The target is Phospholipase C/D domain-containing protein.

Target sequence: MKLKTHLFIAKKIINNNKDNVLLKYYSPFFYLGTILPDLIASYKVHPHYFEESSEYVYSKIEKISNSGKLNIFNSIRAGIIVHYLCDFCCYAHIRGNFNSLRKHLKYENDLEKFILDEESSEVAIDNNINTENSNILYEPETLNSYIIEQIKLYRLGDPSYKWDYTNATDVCSTVFNSLFNLCTSYSIIYRKLAFTN

Starting nanobody, numbered sequentially along its chain: QVQLVESGGGLVQAGGSLRLSCAASGFTFSEASHHWYRQAPGKEREWVAAIGSILGTTHYADSVKGRFTISRDNAKNTVYLQMNSLKPEDTAVYYCNVLLSYSVSDDDSYWGQGTQVTVSA

The predicted pose of the binder on its target:
Amino acid sequence: MKLKTHLFIAKKIINNNKDNVLLKYYSPFFYLGTILPDLIASYKVHPHYFEESSEYVYSKIEKISNSGKLNIFNSIRAGIIVHYLCDFCCYAHIRGNFNSLRKHLKYENDLEKFILDEESSEVAIDNNINTENSNILYEPETLNSYIIEQIKLYRLGDPSYKWDYTNATDVCSTVFNSLFNLCTSYSIIYRKLAFTN
Amino acid sequence: QVQLVESGGGLVQAGGSLRLSCAASGFTFSEASHHWYRQAPGKEREWVAAIGSILGTTHYADSVKGRFTISRDNAKNTVYLQMNSLKPEDTAVYYCNVLLSYSVSDDDSYWGQGTQVTVSA
Repeated sequence: MKLKTHLFIAKKIINNNKDNVLLKYYSPFFYLGTILPDLIASYKVHPHYFEESSEYVYSKIEKISNSGKLNIFNSIRAGIIVHYLCDFCCYAHIRGNFNSLRKHLKYENDLEKFILDEESSEVAIDNNINTENSNILYEPETLNSYIIEQIKLYRLGDPSYKWDYTNATDVCSTVFNSLFNLCTSYSIIYRKLAFTN
Repeated sequence: QVQLVESGGGLVQAGGSLRLSCAASGFTFSEASHHWYRQAPGKEREWVAAIGSILGTTHYADSVKGRFTISRDNAKNTVYLQMNSLKPEDTAVYYCNVLLSYSVSDDDSYWGQGTQVTVSA
């Protein structure tokens, strides 16, 4: 996806969680992470394709989980993860779908026009960090399995700009909410102690 | 051995309903992602619906969204496809499919024998 497309999806994720003051403070770093892979030409080492970079995405998830902290670095990592997931949910980023860079870039430009259109962008993001939510995955291994499963499900559907956008927002919002939970897992332990005492 | 047996197909008038069942054995049912596909005469097999293993999230092809519902019963090792507001265009052989465990590479998938659904005008 193009840079403005990545930012638009990232802003929808943050705006769906706007009541969270901590996310408001770290959102600039999250936005930086969502564009950084395109700015530093990361495609040379970690191509923006599911088959080549699914393990790289998982390594970022593991780093967040091992830290267990909401900070600048983990906010950037979360942005990088969301960037790759958006590209994995893009028809032009499925190996073998286009035979030229021109067709690839044309598809991404047309996808961006679709997503930035106000009527087309009415796809709802249902997940909210501040509510009890069955779509939060508490373990990095389970989160990785969810990603792999969802990308495979995405590849079964009929290709369209709406299909790309719907799958990107669904996967990215679920993963983002789960990453935030991994950054705040100490509060779960603290609440358990409060209930048992 | 993985086995998938579809049932519940038949002839129905347009606007009617059918419920397809897929009885499964030979794998851990709750850990697999379950799918329905269909193939109309002279057409390629197309994906219809899925239910994920991890969150149980349901997904639908645009042509069936709002009319079809996939569900599963882990106690009976059975996946269902509730088909409402059926159209002549829904006439096809319907196949149950399962994907065992996640993998980045090509899938180990298994298919049932199919069940015929015919929707008359």

All structures and outcomes here are computed predictions about the interface, not measurements.

Q: The first step makes two swaps in the binder, G52R in CDR2 and S103G in CDR3. G52 grazes target E149, and S103 has a backbone hydrogen bond with target K152. Is predicted binding increased, decreased or unchanged?

A: Sharply decreased, so the starting design remains the current lead. No reliable pose emerges. Arginine may be too large to fit against the target helix, though either swap could be responsible.

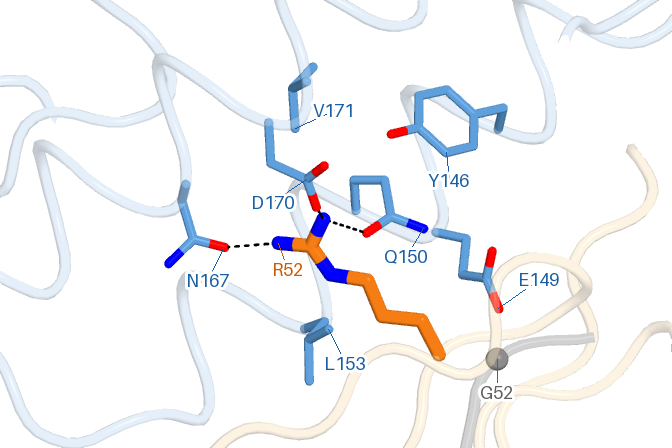
G52R near target Y146, E149, Q150 and L153, with the old side chain gray, the new one orange and target residues blue. In every panel, a dashed line is a polar contact in that particular model; some don't hold up in repeat predictions, and the text doesn't count them.

Q: Next come G52N and I54F, both in CDR2. G52 skims target E149, while I54 rests against target L137, S145 and Y146. Does modelled binding come through intact?

A: No, it weakens greatly, and the binder cannot be placed with confidence. Both swaps add bulk, so crowding is a plausible cause.

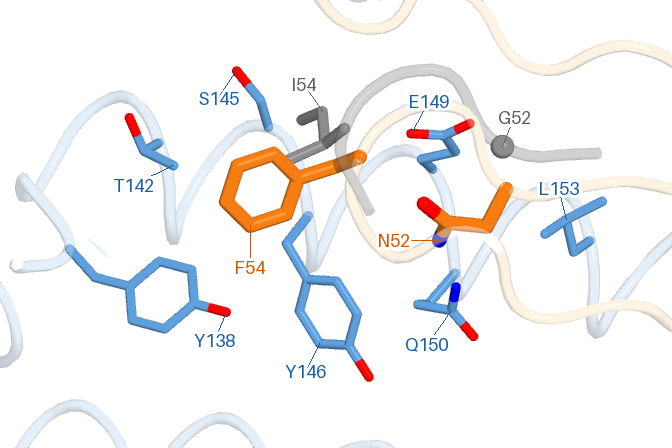
I54F and G52N beside target S145, Y146, E149 and Q150.

Q: I54Q changes that same isoleucine, and Y102S replaces a CDR3 tyrosine lying against target S145. Is predicted binding up, down or flat?

A: Far down, with no dependable pose to inspect. Both swaps trade nonpolar surface for polar groups, which may undo the packing around target S145.

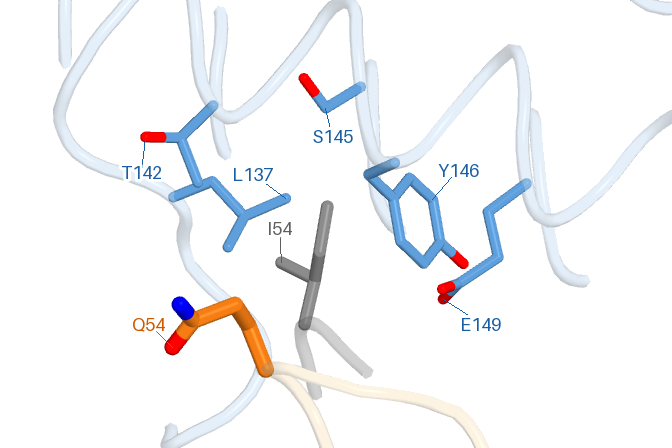
I54Q, overlaid on the earlier design's pose, near target L137, S145 and Y146.

Q: Binder S33, in CDR1, brushes target E149, and V104, in CDR3, nestles against target F50, E51 and I148. Are S33N and V104L expected to hold the target more firmly?

A: No, much less firmly, and the pose is uncertain. Leucine may overfill a spot that suits valine, but its effect cannot be separated from that of S33N.

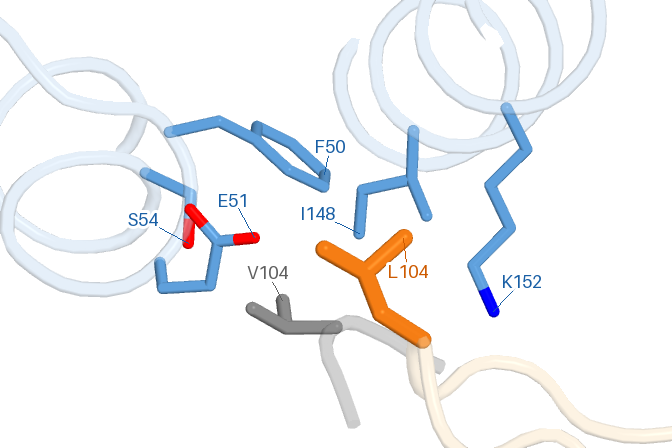
V104L, overlaid on the earlier design's pose, near target F50, E51 and I148.

Q: Binder G52 lies just within reach of target E149, as S105 in CDR3 does of target K152. Is G52A with S105F a predicted improvement?

A: Yes, and the pair joins the current lead. A52 lightly touches target E149, Q150 and L153, while F105 leans on target E51. Elsewhere, binder Y102 gains a hydrogen bond to target E149, binder H59 loses one to target Q150, and CDR2's packing shifts. A methyl group may fill a small gap while the ring covers more surface, but neither swap can claim the credit alone.

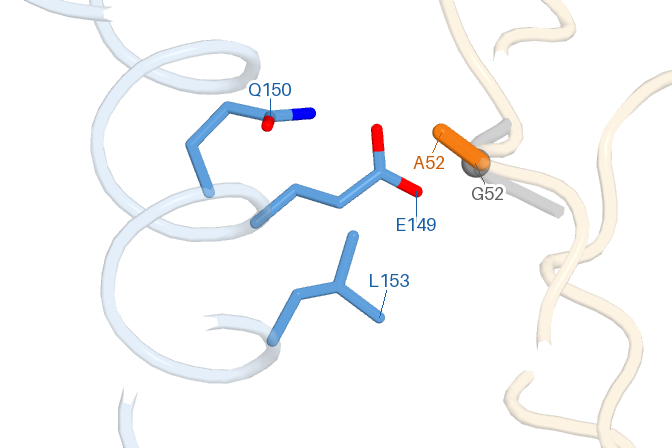
G52A facing target E149, Q150 and L153.

Q: L100K puts a positive charge in CDR3, replacing a leucine with no lasting target contact. Is computed binding increased, decreased or unchanged?

A: Increased, and the swap is kept. K100 also has no lasting contact, so nothing it touches explains the gain. New hydrogen bonds do appear from binder T57 to target Q150, and from binder S101 and V104 to target K152, while binder Y102 lets go of target E149. The loop may be settling differently.

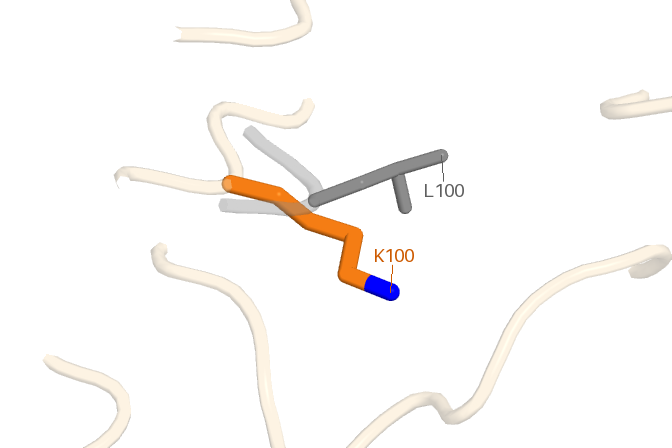
L100K, with no target residue close enough to draw.

Q: Binder H35, in CDR1, grazes target L153 and L156. L55, in CDR2, sits against target N133, I136, L137 and Y146. Does predicted binding come through H35Y and L55Y intact?

A: No, it weakens severely, and no convincing pose is found. One or both tyrosines may need more room than the interface offers.

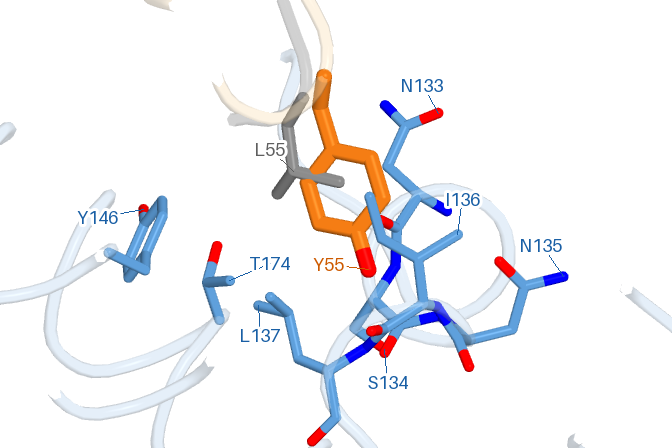
L55Y, overlaid on the earlier design's pose, near target N133, I136, L137 and Y146.

Q: G56F changes a CDR2 glycine with no persistent target contact. S101I replaces a CDR3 serine that touches and hydrogen-bonds to target K152. Is modelled binding up, down or flat?

A: Up, and both swaps enter the current lead. I101 gives up the hydrogen bond but lies against target E149 and K152, whose carbon stems probably suit a nonpolar neighbor despite their charged tips. Binder W47 also settles onto target W163, and binder A52 onto target E149. F56 makes no persistent contact, though it could help indirectly.

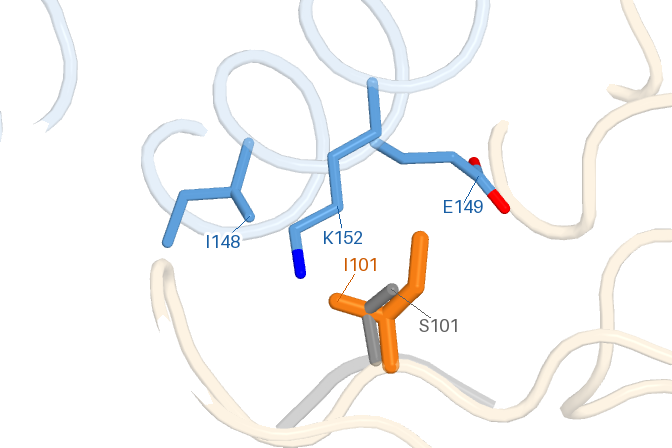
S101I beside target I148, E149 and K152.

Q: Binder S53, in CDR2, makes backbone and side-chain hydrogen bonds with target E149. L55 now rests on target N135, L137 and Y146. Are S53F and L55V expected to give a firmer hold?

A: No, a far looser one. F53 keeps the backbone bond and presses against target E149, but cannot make the side-chain bond. V55 no longer reaches target N135, and binder E46 comes near the like-charged target D158. Lost packing and a nonpolar ring beside a carboxylate may both contribute.

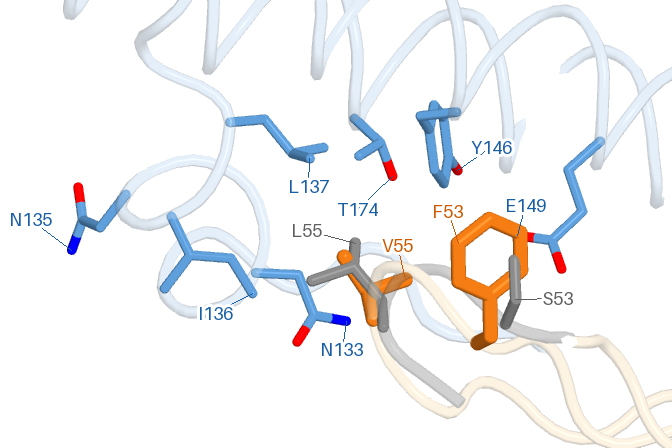
L55V and S53F near target N135, L137, Y146 and E149.

Q: Binder A52 is tucked against target E149, and S103 has its backbone bond with target K152. Is A52T with S103T a predicted improvement over the current lead?

A: No, it is a large setback. Both threonines preserve those contacts, and some new ones form elsewhere. However, binder W47, in the framework, loses target G157 and W163, and binder T57 loses its bond to target Q150. The branched side chains may nudge the binder out of its seat.

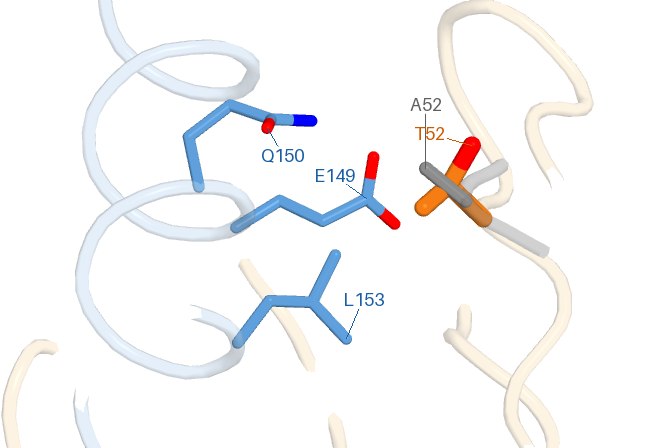
A52T facing target E149, Q150 and L153.

Q: This step tries L55V alone, shortening the leucine that touches target N135, L137 and Y146. Is predicted binding increased, decreased or unchanged?

A: Decreased. V55 keeps target L137 and Y146 and touches N133 in place of N135. Binder A52 loses its packing against target E149, although binder H59 regains a bond to target Q150. Leucine's reach probably fills this patch better. The drop is smaller than with S53F included, suggesting that the phenylalanine carries its own cost.

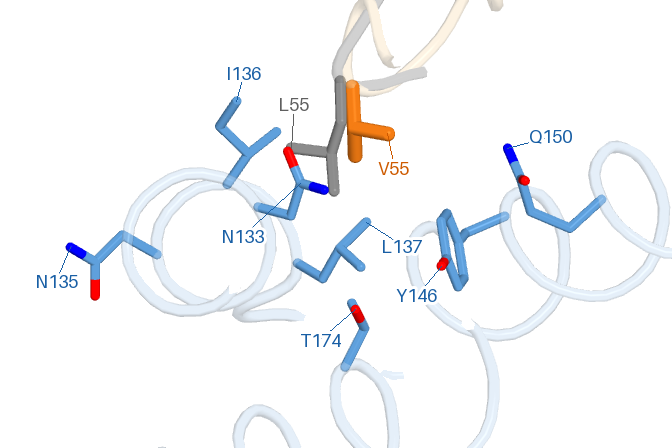
L55V among target N133, N135, L137 and Y146.

Q: S53H and S103N replace the binder serines that hydrogen-bond to target E149 and K152, respectively. Does computed binding come through intact?

A: Yes, it is about the same, and the current lead stays as it is. Both backbone bonds persist, and only the side-chain bond from position 53 goes. These positions seem to work mainly through the backbone.

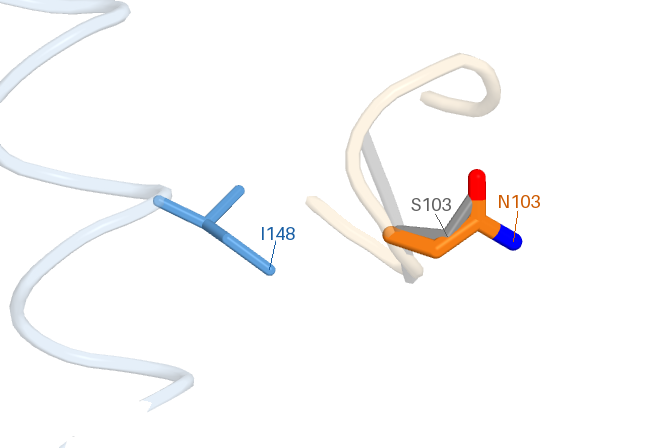
S103N with target I148.

Q: A52D puts an acid in place of the binder alanine that rests on target E149. Is predicted binding up, down or flat?

A: Steeply down. D52 hydrogen-bonds to target Q150 but brings its negative charge close to target E149. The pose shifts, and binder I54, T57 and H59 lose interactions with target E149, Q150 and L153, respectively. Repulsion in a tight space is the likely cause.

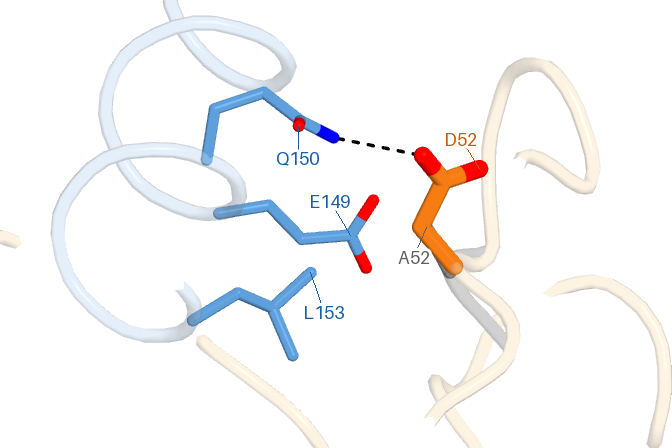
A52D facing target E149, Q150 and L153.

Q: D106S removes a CDR3 acid that only brushes target K152. Is the target expected to be held more firmly?

A: No, about as firmly, so the swap is not kept. S106 makes the same faint contact, suggesting that the charge here adds little.

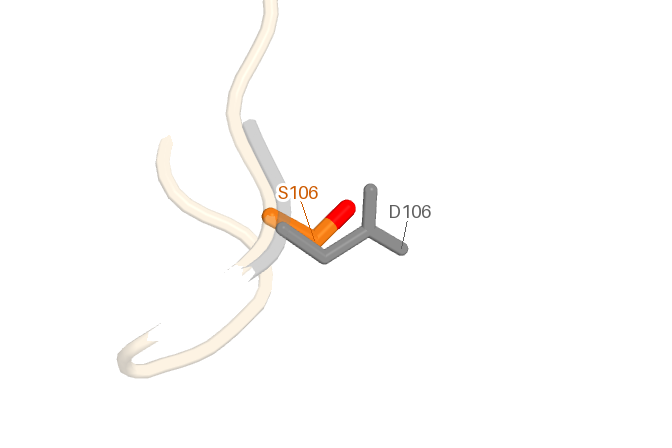
D106S, with no target residue near enough to draw.

Q: S53N changes the binder serine that bonds to target E149 through both backbone and side chain. Is it a predicted improvement over the current lead?

A: No, it is on par, and serine stays. Like histidine, asparagine keeps only the backbone bond, which again suggests that the side-chain bond is dispensable.

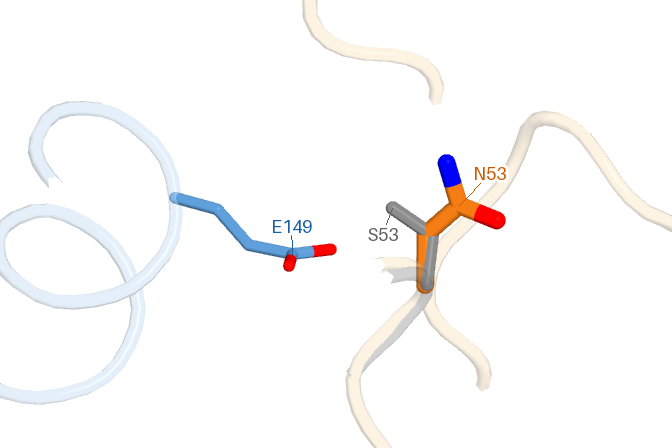
S53N beside target E149.

The best design carries G52A, S105F, L100K, G56F and S101I. It is predicted to bind far better than the start, with a confidently modelled interface.

Final sequence: QVQLVESGGGLVQAGGSLRLSCAASGFTFSEASHHWYRQAPGKEREWVAAIASILFTTHYADSVKGRFTISRDNAKNTVYLQMNSLKPEDTAVYYCNVLKIYSVFDDDSYWGQGTQVTVSA

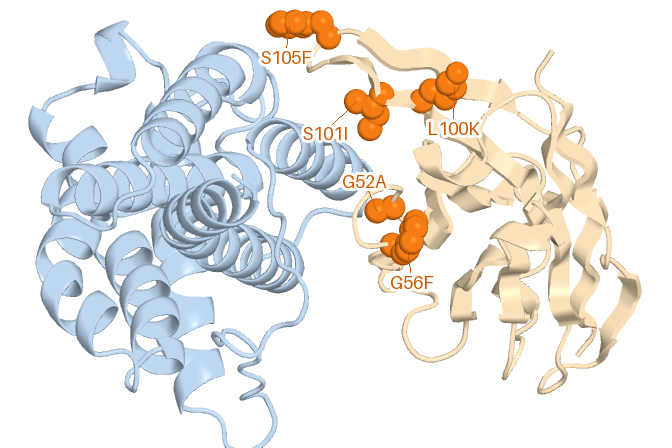
The whole final complex, with the target pale blue, the binder pale orange and the side chains that differ from the start as orange spheres.

The predictions favor a binder that fits closely along the target helix bearing E149, Q150 and K152. In CDR2, that means a small residue at 52, with alanine in the best design, and aliphatic I54 and L55 against target L137 and Y146. Position 53 keeps its backbone bond to target E149 and accepts serine, asparagine or histidine. Binder T57 bonds to target Q150, H59 covers target L153, and W47 covers target L156, G157 and W163.

In CDR3, the favored design has nonpolar side chains at 101, 104 and 105, which together meet target F50, E51, I148, E149 and K152. It also holds target K152 through backbone bonds from 103 and 104 and a salt bridge from D107. Lysine is preferred to leucine at 100, apparently indirectly, while the charge at 106 seems optional.

The clearest things to avoid are an acid at binder position 52 and shortening L55 to valine, with phenylalanine at 53 probably costly too. Anything larger than alanine at 52, replacements for I54 or V104, and tyrosine at 35 or 55 also look risky in the predictions, though that evidence comes mostly from paired swaps.